# Design review: a minibinder for a bacterial deazaflavin-dependent nitroreductase

Target sequence: MGDYNSRNIEEFRANRGKVAAFGEAPLLILHSVGAKSGQERLNPVAYLPVGDDWAIFASRAGTPRNPDWYYNLKAHPAAAIEIGTSDGVQTIAVTARELTGTERDDIWNRQKALAPGFADYEQQTQGRVIPVILLTRRS

Starting binder, 88 residues: SKIFGLTLTELFKLIDRHIARAEKRAKKDPGFAELIDIYNEFLEQMGNIGLTFKADSPQSKYYARELKELLEKNPEVKEAVKKLVREQ

Predicted complex (target, then binder):
């Protein structure tokens, strides 16, 4: 399937990175390379700004499995994001890195404070630690 | 916003309870194969933006509408959902 995101992506691109149904949460569109297929995959994802970087969270709604884009980024860390600006949407090349230890925990705790649904997810994962991925601009 | 008398949350819980049976059926029934794909995609997207499985939130209504549209386009998936609802 894969195409039911397309209306959200169209709105994101036409509305300076905002999708009305998703409220005020900061959003990016993640571009990843399918780990098996090699095909480009696009996902709207809520993010947390971390200095000049972007953090995203592989929650998969609290189920015991990671989302497919997590495995895509592990296999192909060179990725891209679309970000809203005052002038429209900008595409930025990024490198993905999974955070660990206290660095991961600090950012995870910040996200839970801002978006309580992620705390609910954490309670449901049955032992899976939700990965936190830092996206850093690639020059 | 309900699908065959179920909220989005109730429907996803129904699918989850019967996921092993649905996967078995998927080997011979493309409607169940596609249902599993849709279910996995919706879970991924809802998690990406931090949605919880609460009935009647604006976000839940949005995804219920999206699922209804997908079922209208895919009669074999719609039939698979009907079978699961009947077998409750």

The site on the nitroreductase has an aromatic patch at Y4 and F22, a strand running from N43 to A46 with W69 nearby, and a loop from S59 to P67 that carries the positively charged R60 and R65. Target Y121 lines the site from a separate helix. The binder sets helix 2 into this surface, while helix 3 covers the aromatic patch.

Nothing here is measured in a lab: the structures and the effect of every swap are computed. Each design is made from the template, meaning the best design up to that point.

## Helix 1, away from the site

The predicted binding verdict for K28E in the binder: improved. Neither lysine nor glutamate makes a lasting contact with the target from this position, and elsewhere binder Q59 loses its hydrogen bond to the backbone of target A21. The contacts do not explain the gain. K28E is carried into the template.

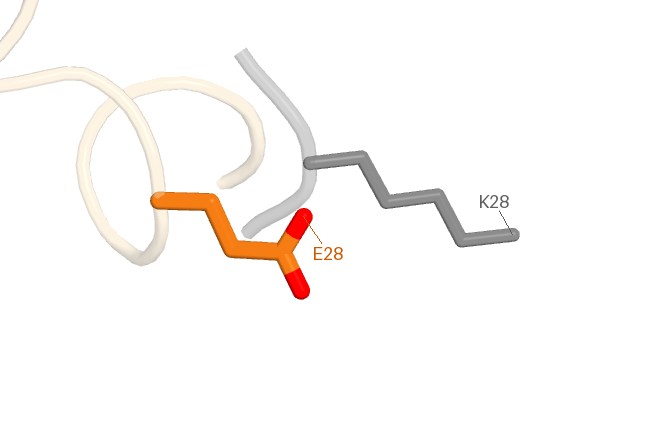
K28E, with the old binder laid onto the new pose, the old side chain gray and the new one orange; target residues, blue in close-ups, are too distant to be drawn. Here and below, any dashes link polar atoms that lie close in one sampled model; some don't hold up in repeat predictions, and the text doesn't count them.

## Helix 2 and its neighbors

The expected effect of binder N48I on affinity is strongly detrimental. The asparagine rests against target V45, pairs its backbone with that of target A46 and hydrogen-bonds to target W69. Isoleucine touches target F22, P44 and V45 but makes neither bond. The added nonpolar contact apparently cannot replace polar pairing at this strand.

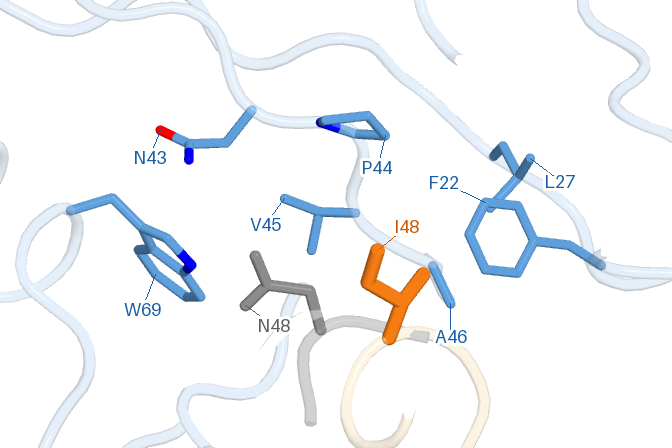
N48I among target F22, L27, N43 to A46 and W69.

Together, binder Y39R and T52P appear to impair predicted binding. Y39 only grazes target R60, and arginine there finds no stable partner, while the proline in the loop gains contact with target Y121. The binder shifts, and its N40 loses a hydrogen bond to target R60. A new positive charge near R60 may be unwelcome, but either swap could be responsible.

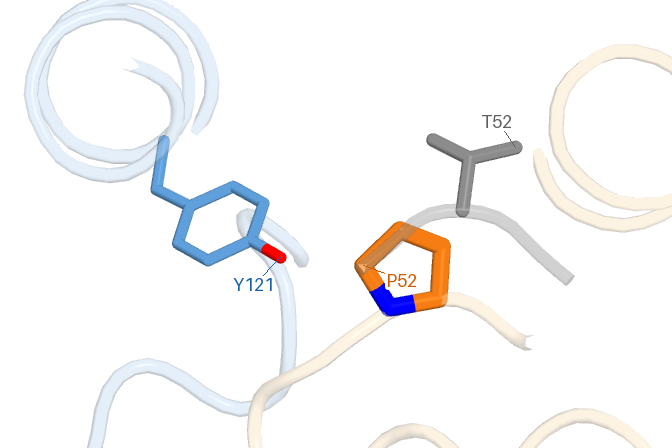
T52P beside target Y121.

Against the template, the binder with D16H and Q59K is predicted to bind far more weakly. In the template, D16 on helix 1 lies against target T63, and Q59 on helix 3 against target Y4 and F22. The variant has no reliable placement on the target, so there are no new contacts to read, and the two effects cannot be separated.

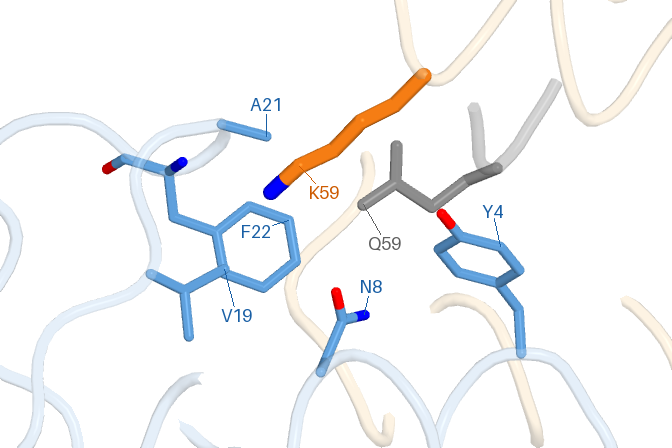
Q59K laid onto the earlier design's pose, near target Y4, N8, A21 and F22.

This design carries binder I49P and Q59N, and is modelled to underperform the template by a wide margin. Both original residues touch target F22, and after the swaps the binding arrangement is uncertain. Proline removes a backbone NH and could distort the end of helix 2, although Q59N may also contribute.

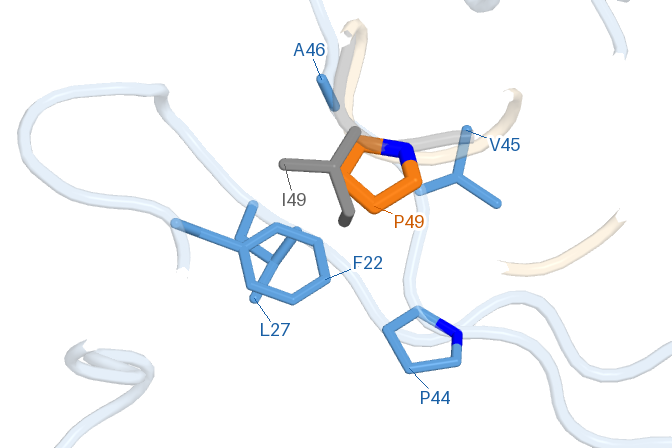
I49P with target F22, L27 and P44 to A46.

With binder N48V, predicted binding weakens sharply. Valine sits against target P44 and V45 and keeps the backbone pairing with target A46, but the hydrogen bond to target W69 is gone. Isoleucine loses that bond too, which suggests that the asparagine amide matters even when the backbone pairing survives.

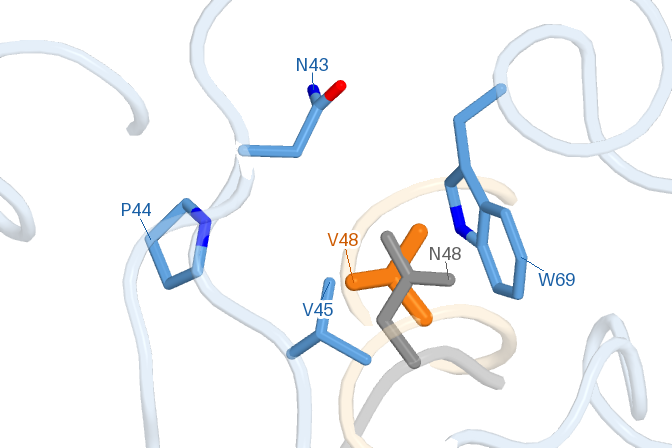
N48V with target N43, P44, V45 and W69.

The computed binding verdict for N48F in the binder: much worsened. The asparagine's contacts with target V45, A46 and W69 give way to a complex too uncertain to interpret. Phenylalanine is bulky and, like the other two replacements, has no side-chain hydrogen-bonding group. Position 48 seems to need a compact polar residue.

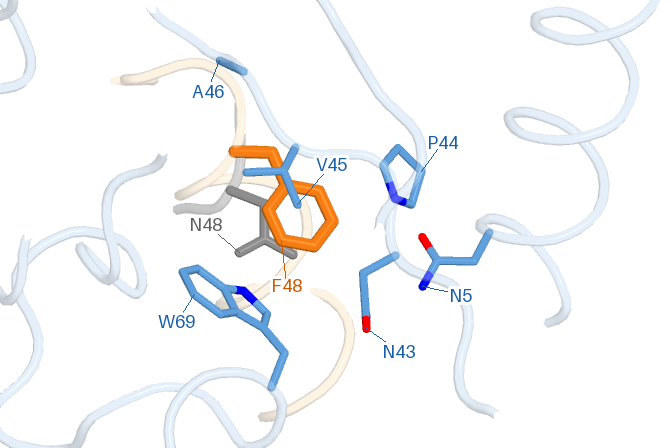
N48F with target N5, N43 to A46 and W69.

## Along the target's R60 loop

The predicted effect of binder G47M on affinity is severely detrimental. The glycine backbone hydrogen-bonds to target S59, whereas the methionine variant cannot be placed with confidence. Having no side chain lets glycine bring a helix very close to its partner, and there is probably no room here for methionine.

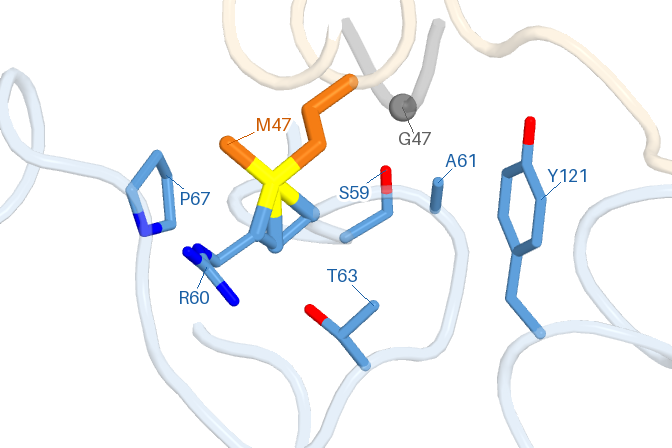
G47M with target S59, R60, A61, T63, P67 and Y121.

Binder E44W appears to impair modelled binding greatly. The glutamate lies against target P67 and hydrogen-bonds to the backbone of target D68, despite that residue's own negative charge. Tryptophan removes the like-charge pairing, but no dependable complex results. The likely costs are a lost hydrogen-bond acceptor and a ring too large for the space.

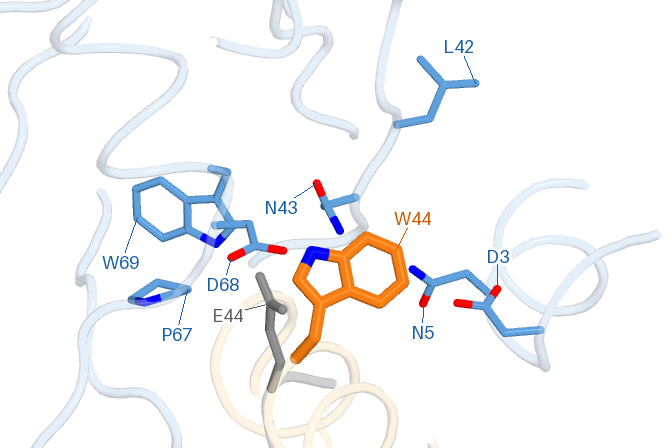
E44W laid onto the earlier design's pose, near target N43, P67, D68 and W69.

Compared with the template, binder E23K is expected to bind more weakly. E23 on helix 1 forms a salt bridge with target R65, and lysine puts a positive charge beside that arginine instead. Turning attraction into repulsion is the simplest reading, and a regained hydrogen bond from binder Q59 to the backbone of target A21 does not make up for it.

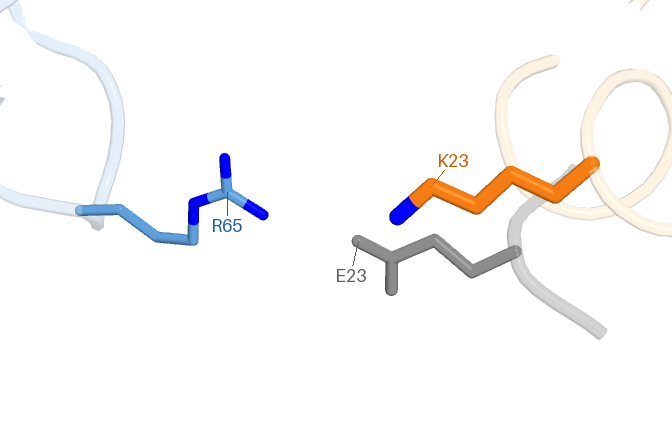
E23K beside target R65.

## Between the aromatic patch and target Y121

Here the binder carries N40L and I49A, and falls far short of the template in predicted binding. Leucine cannot make the hydrogen bond that N40 forms with target R60, and it finds no other regular contact. Alanine still touches target F22, though it offers less surface than isoleucine. Both losses are plausible causes, and this design does not distinguish them.

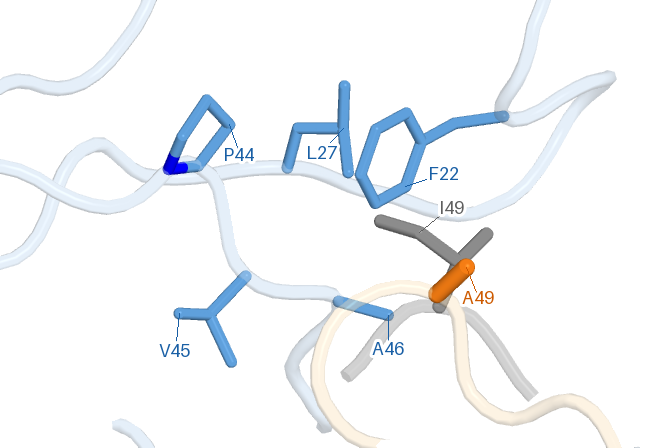
I49A with target F22, L27 and P44 to A46.

With binder Q45A, computed binding weakens. The glutamine only brushes target Y4 and N5, whereas alanine settles against Y4, and contacts appear elsewhere, including binder T52 against target D120. These gains do not explain the decline. Alanine may simply fill too little of the space.

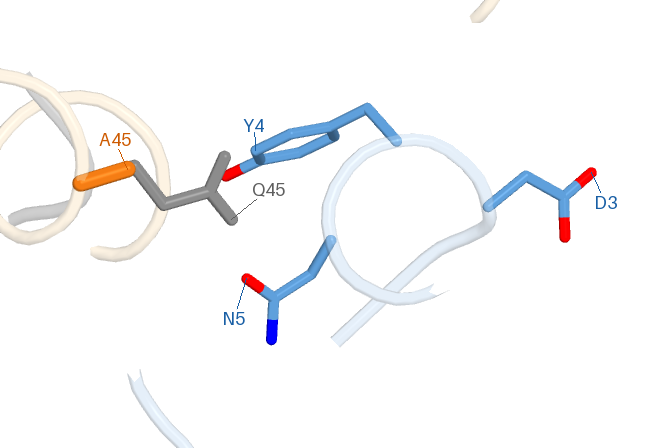
Q45A with target D3, Y4 and N5.

The predicted binding verdict for L51G in the binder: improved. Leucine, in the loop after helix 2, leans on target F22. Glycine gives up that contact and makes a backbone hydrogen bond to target Y121. The starting binder makes this bond with leucine, so glycine is not required for it, but a more flexible loop may reach it with less strain. L51G joins K28E in the template.

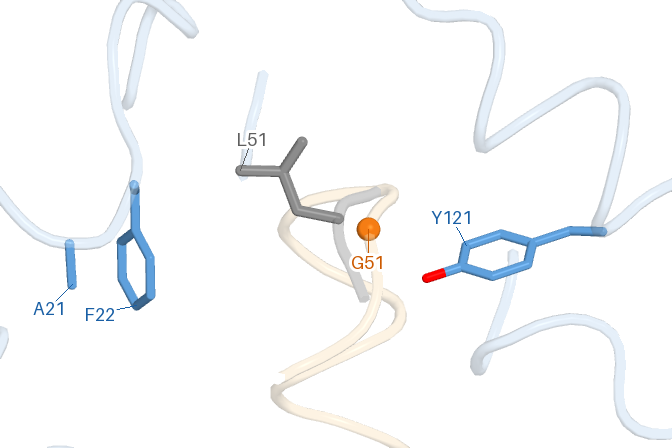
L51G with target A21, F22 and Y121.

## Helix 1 near target A61 and Q124

The expected effect of binder K13N with I38V on affinity is detrimental. K13 lies along target A61 and hydrogen-bonds to its backbone and to target Q124, while the shorter asparagine just skims target Q126. Position 38 has no persistent target contact with either residue. The binder shifts, losing the salt bridge from its E23 to target R65 and the hydrogen bond from its Y39 to target R60. Lost reach at position 13 is a reasonable inference, but I38V could also act through the binder's own fold.

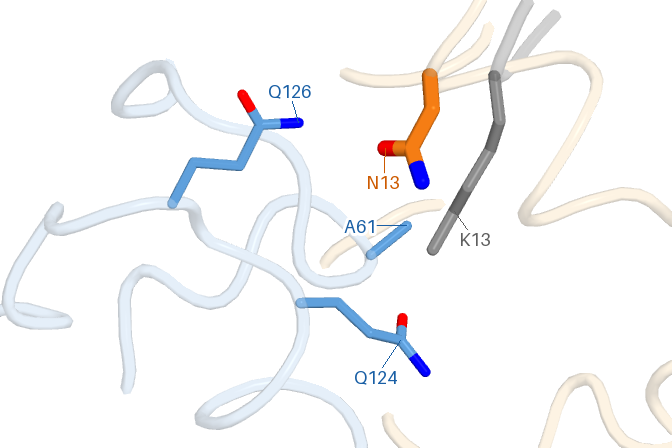
K13N with target A61, Q124 and Q126.

## Helix 2 at target Y4 and F22

Binder Q45L and M46E together appear to improve predicted binding. Q45 touches target N5 in this template, whereas leucine packs against target Y4 and F22, a natural setting for a nonpolar side chain. Glutamate at 46 keeps methionine's backbone hydrogen bond to target Y121 and adds contact with target A61. Binder E44 also comes to rest against target R60. Neither swap is tested alone, so the credit belongs to the pair, and both enter the template.

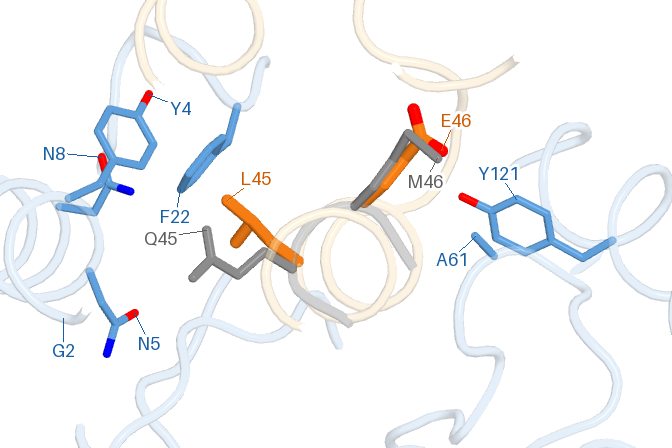
Q45L and M46E with target Y4, N5, F22, A61 and Y121.

Set against the template, binder I49L is predicted to bind far more weakly. Both isomers touch target F22, but with leucine at 49, binder L45 loses its contacts with target Y4 and F22. Binder Y62 gains a hydrogen bond to the backbone of target D3, which does not compensate. Moving the side chain's branch point seems enough to upset the packing one helical turn away.

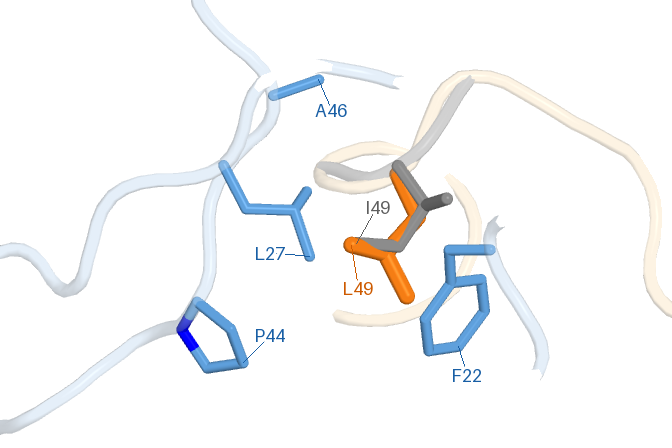
I49L with target F22, L27, P44 and A46.

## The whole interface

The best design carries K28E, Q45L, M46E and L51G, and is predicted to bind far better than the starting binder.

Final sequence: SKIFGLTLTELFKLIDRHIARAEKRAKEDPGFAELIDIYNEFLELEGNIGGTFKADSPQSKYYARELKELLEKNPEVKEAVKKLVREQ

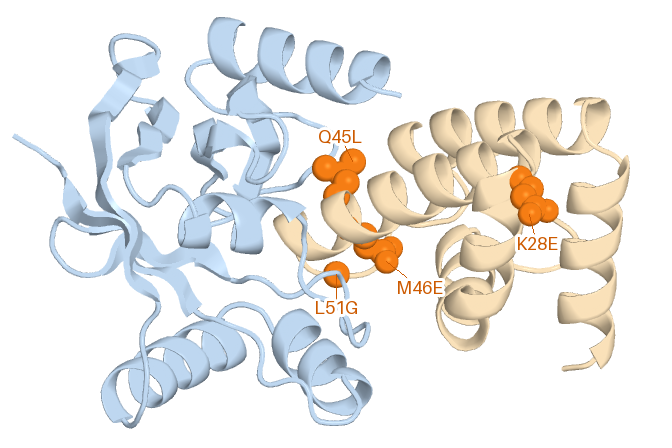
The final complex, with the target pale blue, the binder pale orange and the side chains that differ from the start as orange spheres.

The predictions favor an interface built on binder positions 44 to 49. Position 44 suits a glutamate that bonds to the backbone of target D68, position 47 a glycine close to target S59, and position 48 an asparagine that engages target A46 and W69. At 49, isoleucine is preferred against target F22, even over leucine. Leucine at 45, on the aromatic patch, is favored in combination with glutamate at 46, and glycine is favored at 51 near target Y121.

Around that core, the predictions favor polar and acidic partners for the target's arginines. Binder E23 pairs with target R65, while binder D16, Y39 and N40 engage target R60. Binder K13 reaches target A61 and Q124, and binder Q59 covers target Y4 and F22. Of these outer positions only 23 is tested alone, so the case for the others is less certain. Glutamate at binder 28 is also favored, without a contact to explain it.

The changes to avoid in the binder, on these predictions, are bulky side chains at 44 or 47, nonpolar replacements at 48, a different shape at 49 and a positive charge facing target R65. Nonpolar surface appears useful on the target's aromatic patch, and costly where it displaces a hydrogen bond near the strand or the R60 loop.